Interviewer: Our starting design is a nanobody against the cold shock-like protein CspA.

The target sequence is MQTGIVKWFNDAKGFGFIKPDAGGDDLFAHFSEIRAEGFKSLQENQRVQFEVKNGPKGLQAANITPL

The nanobody sequence is QVQLVESGGGLVQAGDSLRLSCAASGRTSGTFFMGWFRQALGKEREFVAVIIWSVGFTYYTDSVKGRFTISRDNAKNTVYLQMNSLKPEDTAVYYCARTPEDRGRYFERPSSYDYWGQGTQVTVSS

The two are predicted to dock like this:
Amino acid sequence: MQTGIVKWFNDAKGFGFIKPDAGGDDLFAHFSEIRAEGFKSLQENQRVQFEVKNGPKGLQAANITPL
Amino acid sequence: QVQLVESGGGLVQAGDSLRLSCAASGRTSGTFFMGWFRQALGKEREFVAVIIWSVGFTYYTDSVKGRFTISRDNAKNTVYLQMNSLKPEDTAVYYCARTPEDRGRYFERPSSYDYWGQGTQVTVSS
């Protein structure tokens, strides 16, 4: 369980990147991992809580919850 | 510095397939996007496809969806564009390009890309 900020998110394409507070490489964030009701989107500089998922295509943010 | 070299272009007939390669050399680090653009005679350079290197996520312009496939080979530092069912409208110089992740928000814009290959000509006759 980590925290970070949304670096950017492209609503039309449904993805973006999160900068972890703990450091390291920015993490890919897909809209399907956003835990929110309604339209799943993130905003630049939004604070989030998330898990790091080691999927078949590499490390990604998972279970992304707005803070 | 990063150098990009495209290959695999040529003259083909409509309905044929071609596979383009883009070999990358030089220093690479961090998260980046690799894209293919094309420029037909008298037109501006336009987006074709992109791959996010770290996760393999891909996106395509509408006119090539279902016909073109972008892929990567990490071991060879190479990006491919498999072009199937080619049409005369696909005739262009195809360019490989690379940009760091923080400019990848606008991956469809040529101005977002730091490194460009010299291009490879694809000509599709009717």

Numbering each chain sequentially, how does the nanobody sit?

Designer: Its three binding loops, the CDRs, cover aromatic residues on the target's strands: W8, F15, F17 and F28. The binder brings T31 and F33 from CDR1, and I52, V55, F57 and Y59 from CDR2. In CDR3, E101, R105 and E108 form salt bridges with target K7, E44 and K13, respectively. All structures and outcomes here are computed predictions, plausible but untested by experiment.

Interviewer: Take residues as the binder's unless we say target. What about F33V/I52F/D102Q/G104V?

Designer: F33 lies against target W8, F15 and F17, and I52 against target F15, F17 and F28. D102 and G104 graze target W8, with D102 also near target K7. This design ranks far lower than the start, with no reliable placement. Reshaping the central hydrophobic contacts may spoil the fit, though no replacement is isolated.

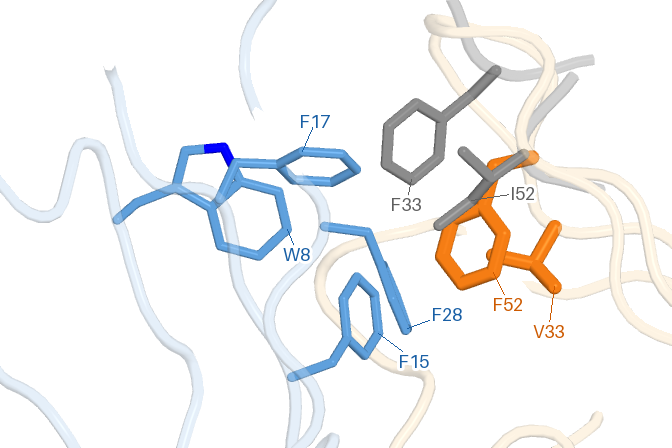
I52F and F33V beside target W8, F15, F17 and F28, with old side chains gray, new ones orange and target residues blue. Each close-up shows one of several predicted models, with close polar atoms joined by dashes; the text follows the consensus of the predictions, so the two can differ.

Interviewer: How does E101->R/E108->D fare?

Designer: E101 pairs with target K7, hydrogen-bonds to target W8 and touches target F17, while E108 pairs with target K13. The design comes out behind in the prediction, and its pose is uncertain. Arginine may repel target K7, and the shorter aspartate may struggle to reach its partner.

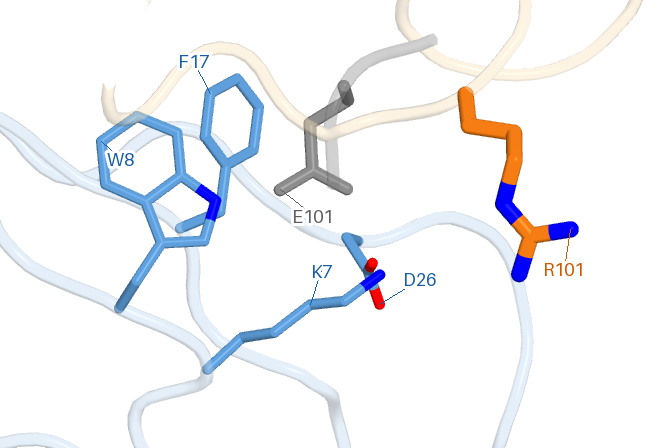
E101->R overlaid on the earlier pose, with target K7, W8, F17 and D26.

Interviewer: And I52->G alone?

Designer: I52 nestles among target F15, F17 and F28. The replacement is expected to hurt, and no dependable pose emerges. Glycine probably leaves those rings without their hydrophobic partner.

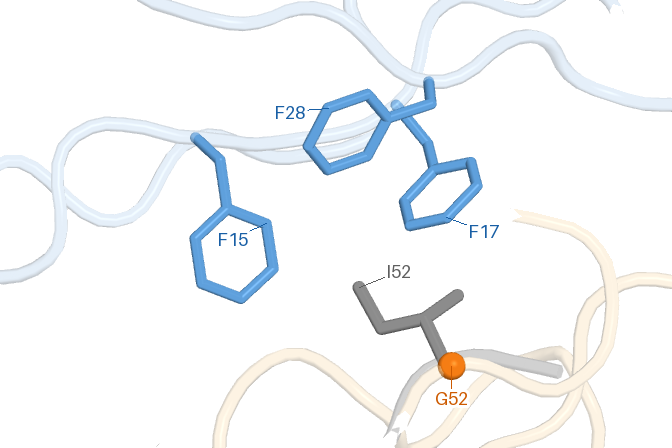
I52->G overlaid on the earlier pose, with target F15, F17 and F28.

Interviewer: What does F57->Y/R105->E do?

Designer: F57 rests on target F15 and F28. R105 touches target W8, makes a backbone hydrogen bond to target N10 and pairs with target E44. The ranking is essentially unchanged, so the start stays. The new residues keep those contacts except the salt bridge, suggesting that it is dispensable.

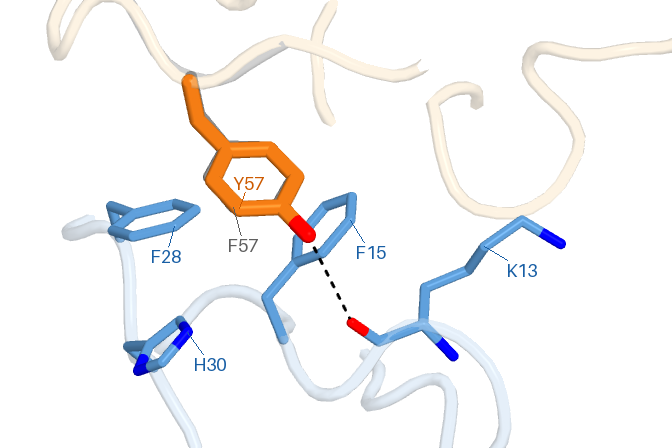
F57->Y with target K13, F15, F28 and H30.

Interviewer: What about D102->E?

Designer: D102, in CDR3, only brushes target K7 and W8. The design comes out level with the start and is not kept. Glutamate stays just as peripheral and has the same charge, which probably explains the tie.

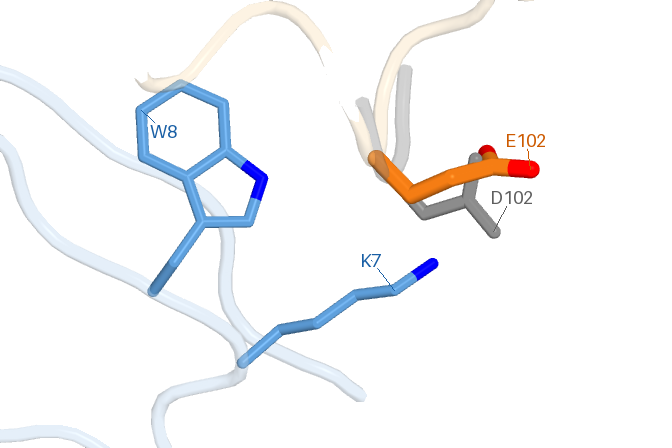
D102->E with target K7 and W8.

Interviewer: And T99->L/R105->E?

Designer: T99, in CDR3, has no lasting target contact, while R105 meets target W8, N10 and E44. This ranks higher and becomes the best design so far. L99 makes no steady contact either, and E105 retains only the packing on target W8. T31 loses target F17, and F33 loses target W8 and F15. The contacts do not explain the gain.

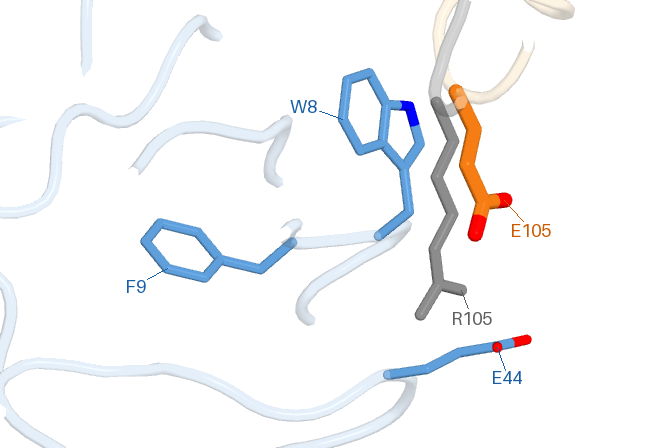
R105->E with target W8, F9 and E44.

Interviewer: Building on that, what about T31->S/L99->I/E101->A/F107->Y?

Designer: Here T31 grazes target D25, L99 has no steady partner, E101 touches target F17 near the like-charged target D26, and F107 rests on target K13 and F15. The modelled interface improves, making this the best design so far. S31 packs against target D26 and hydrogen-bonds to its backbone. A101 keeps target F17 and makes a backbone hydrogen bond to target W8. Y107 keeps target K13, I99 stays clear, and F33 and Y59 pick up target F15. New hydrogen bonds and less charge repulsion may contribute, but this comparison cannot separate them.

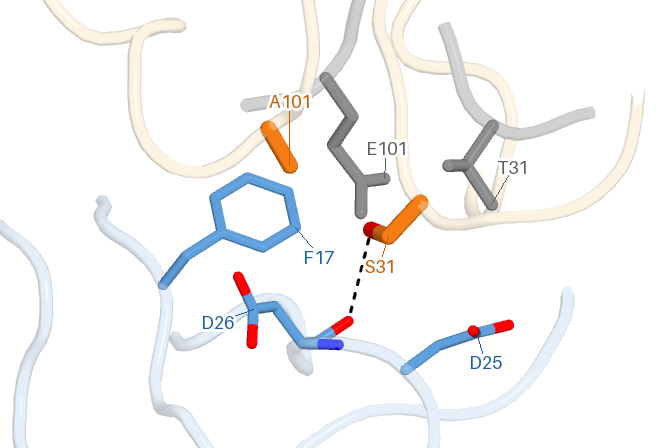
E101->A and T31->S with target F17, D25 and D26.

Interviewer: What happens with Y107->F?

Designer: Y107 lies along target K13. Removing its hydroxyl is expected to reduce affinity. F107 still meets that lysine, but E105 loses its hydrogen bonds to target N10 and K13, so tyrosine may help position CDR3.

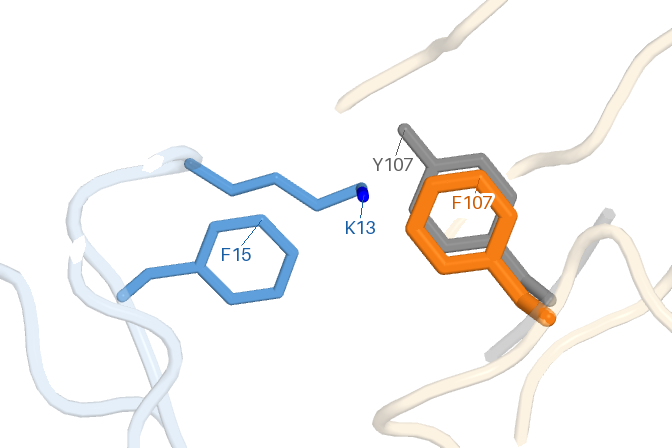
Y107->F with target K13 and F15.

Interviewer: And S31->G?

Designer: S31 hydrogen-bonds to the backbone of target D26. The design ranks lower. G31 merely skims target D25, and a new backbone hydrogen bond from G30 to that aspartate apparently cannot replace the serine's contacts.

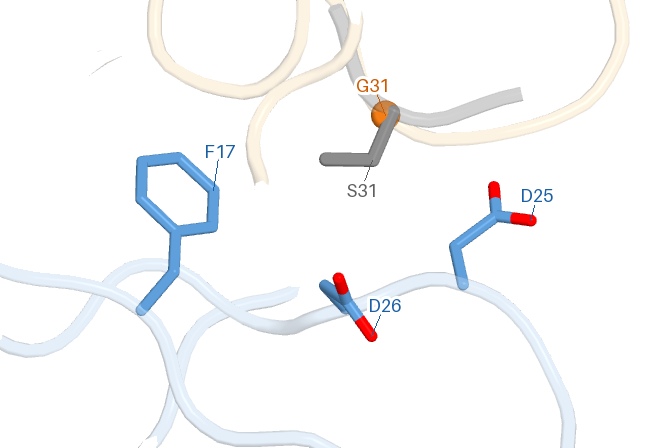
S31->G with target F17, D25 and D26.

Interviewer: How about S54->G/F57->L/Y59->W/G104->N?

Designer: In CDR2, S54 skirts target F17 and the loop around target G58, F57 meets target F28 and K57, and Y59 meets target F15. G104 grazes target W8. The design falls far behind in the prediction, without a trustworthy pose. Added bulk at 59 or 104 might crowd the interface, but the cause is unresolved.

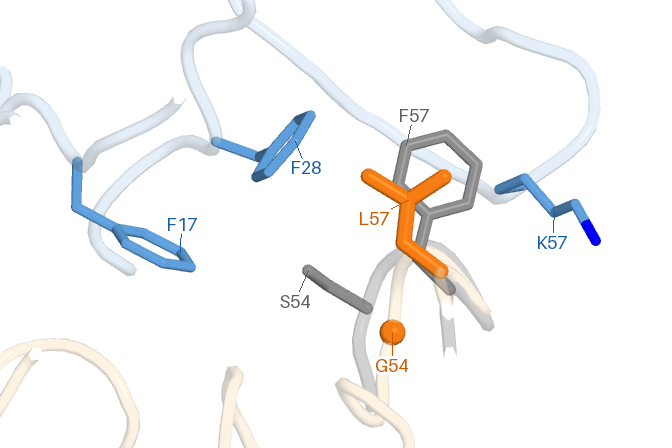
S54->G and F57->L with target F17, F28 and K57.

Interviewer: What does S31->T do?

Designer: S31 sits against target D26, bonded to its backbone. Threonine is expected to hurt. It keeps the hydrogen bond but packs against target F17 instead, while I52 loses that ring. Although D102 gains a salt bridge to target K7, the extra methyl seems to disturb the neighboring packing.

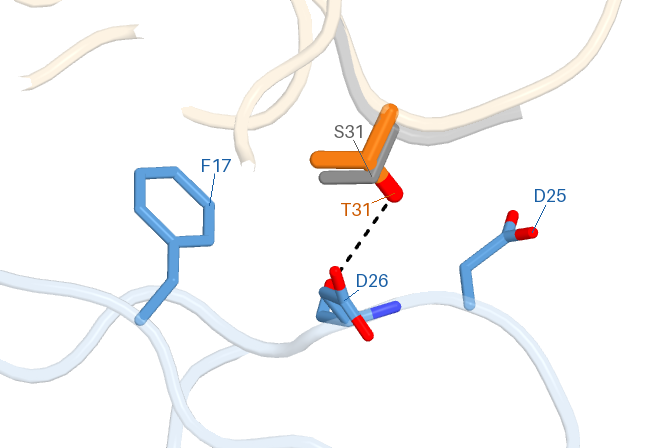
S31->T with target F17, D25 and D26.

Interviewer: And F33->L/S54->G?

Designer: F33 spans target W8, F15 and F17, whereas S54 makes only glancing contacts. The modelled interface deteriorates sharply. L33 reaches only target F17, G54 remains marginal, and E105 loses its hydrogen bonds. Leucine probably covers the patch less well than a broad ring, though the glycine may share responsibility.

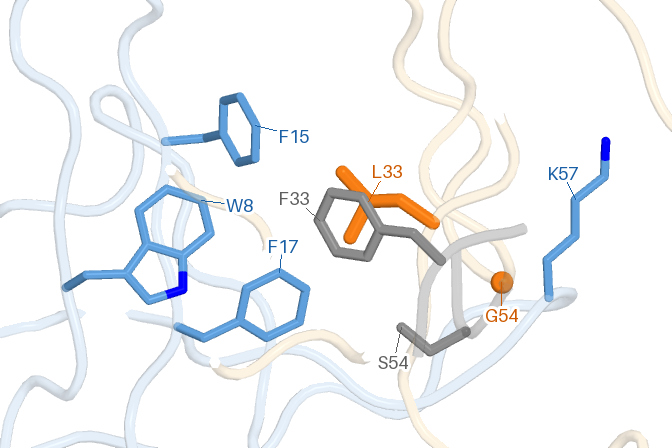
F33->L and S54->G with target W8, F15, F17 and K57.

Interviewer: What about S31->W/F57->M/E105->Y/Y106->Q?

Designer: S31 engages target D26, F57 touches target F28 and K57, and E105 meets target W8, N10 and K13. Y106 has no stable partner on the target. The design ranks much lower, and its placement is unclear. Large rings at 31 and 105 could disrupt the polar contacts there.

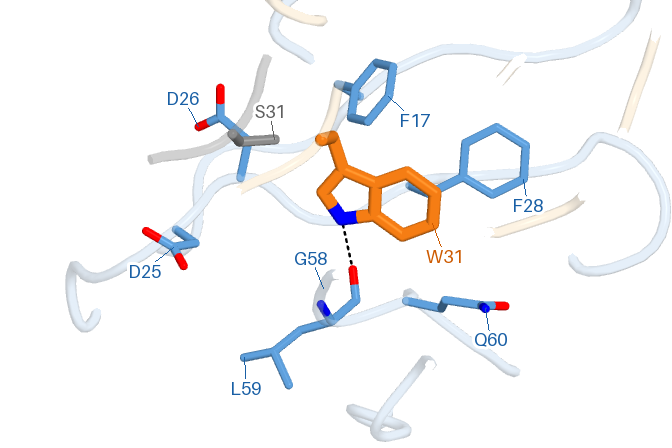
S31->W with target F17, D25, D26, F28 and Q60.

Interviewer: How does G30->R/V55->Y/Y59->V/Y107->A fare?

Designer: G30 brushes target D25, V55 touches target F28 and Q60, Y59 covers target F15, and Y107 lies on target K13. The combination is expected to hurt greatly. R30 stays peripheral, while Y55 adds contacts with target K57 and G58 and a hydrogen bond to target Q60. However, V59 shifts to target K13, A107 loses touch, and E105 releases target N10. Those losses plausibly outweigh the additions.

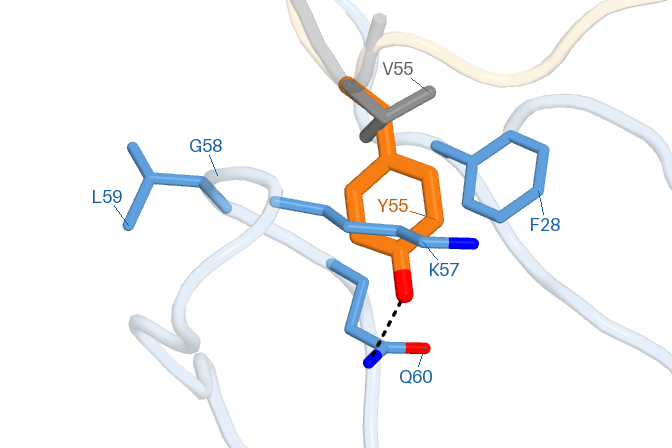
V55->Y with target F28, K57, G58, L59 and Q60.

Interviewer: And G30->S/S31->T/A101->R/E105->Y?

Designer: G30 and S31 sit by target D25 and D26, A101 meets target W8 and F17, and E105 meets target W8, N10 and K13. This comes out far behind in the prediction, with no convincing pose. Threonine at 31 is unfavorable alone, and larger residues at 101 and 105 may add crowding.

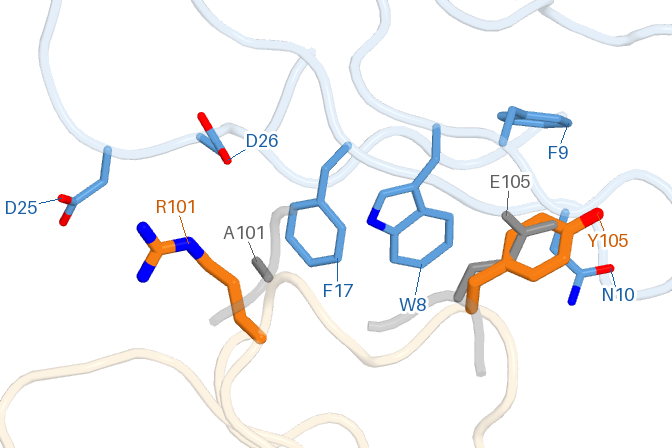
E105->Y and A101->R with target W8, F9, N10, F17, D25 and D26.

Interviewer: What about F57->L by itself?

Designer: F57 leans on target F28 and K57. The replacement is expected to enhance affinity, and this becomes the best design so far. L57 keeps target F28 and leaves the lysine, so a compact hydrophobic side chain may fit more comfortably. The earlier setback involving L57 therefore probably arises from its companions or their combination.

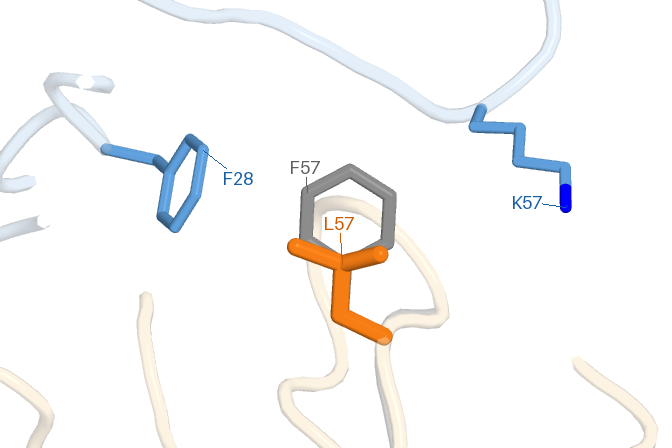
F57->L with target F28 and K57.

Interviewer: From there, what does Y59->V/G104->Y do?

Designer: Y59 rests on target F15, and G104 lies just beside target W8. The design ranks far lower and cannot be placed with confidence. Valine may surrender the ring contact, while tyrosine may lack room or restrict the loop's shape.

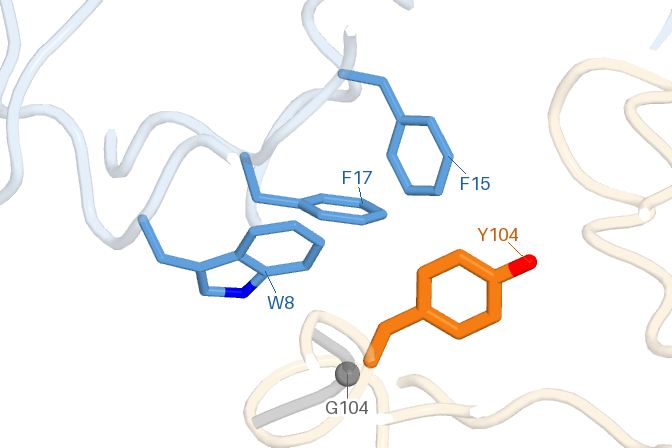
G104->Y with target W8, F15 and F17.

Interviewer: And S31->R/F33->K?

Designer: S31 bonds to target D26, and F33 now covers target W8 and F17. Affinity is expected to drop steeply, and the pose is unreliable. Long, charged side chains probably suit neither the close backbone contact nor the aromatic surface.

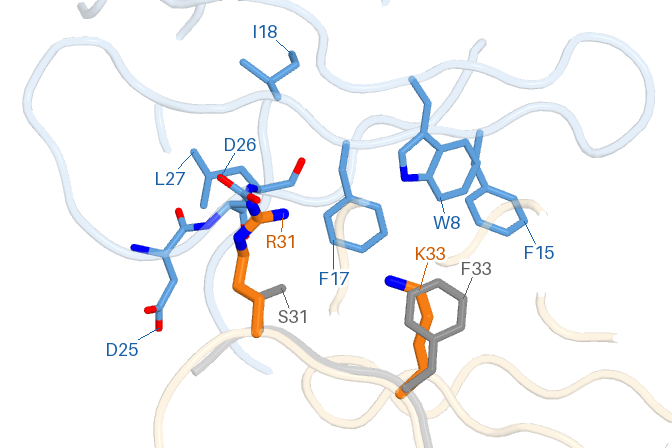
S31->R and F33->K overlaid on the earlier pose, with target W8, F15, F17, D25 and D26.

Interviewer: What happens with A101->R?

Designer: A101 touches target F17 and makes a backbone hydrogen bond to target W8. The design comes out far behind in the prediction, with no credible pose. Target D26 offers an opposite charge nearby, but arginine is probably too bulky and may be repelled by target K7.

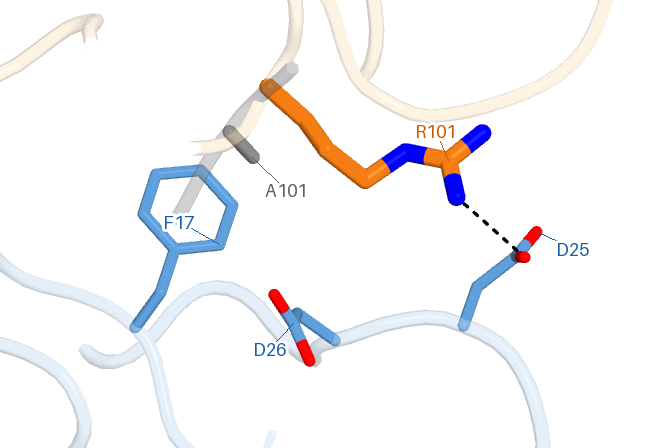
A101->R with target F17, D25 and D26.

Interviewer: Which design is best overall?

Designer: The one carrying T31->S/F57->L/T99->I/E101->A/R105->E/F107->Y. It ranks far higher than the start, with moderate confidence in its predicted interface.

Its sequence is QVQLVESGGGLVQAGDSLRLSCAASGRTSGSFFMGWFRQALGKEREFVAVIIWSVGLTYYTDSVKGRFTISRDNAKNTVYLQMNSLKPEDTAVYYCARIPADRGEYYERPSSYDYWGQGTQVTVSS

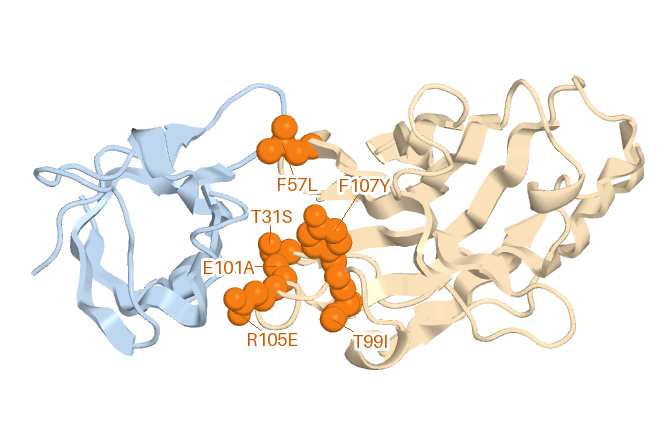
The final complex, with the target pale blue, the binder pale orange and side chains that differ from the start as orange spheres.

Interviewer: So what does this target want from a binder?

Designer: The predictions favor hydrophobic cover over target W8, F15, F17 and F28, supplied by aromatic F33 and Y59 and aliphatic I52, V55 and L57. Single replacements support isoleucine over glycine at 52 and leucine over phenylalanine at 57, while evidence for the others comes from combinations.

Around that center, they favor serine at 31 against the backbone of target D26, tyrosine at 107 against target K13, and a small residue at 101 beside target F17. The best design also has E105 hydrogen-bonding to target N10 and E108 paired with target K13, though neither contribution is isolated.

They argue against arginine at 101, glycine or threonine at 31, and removing the side chain at 52 or the hydroxyl at 107. More tentatively, they disfavor giving up the rings at 33 and 59 or enlarging G104.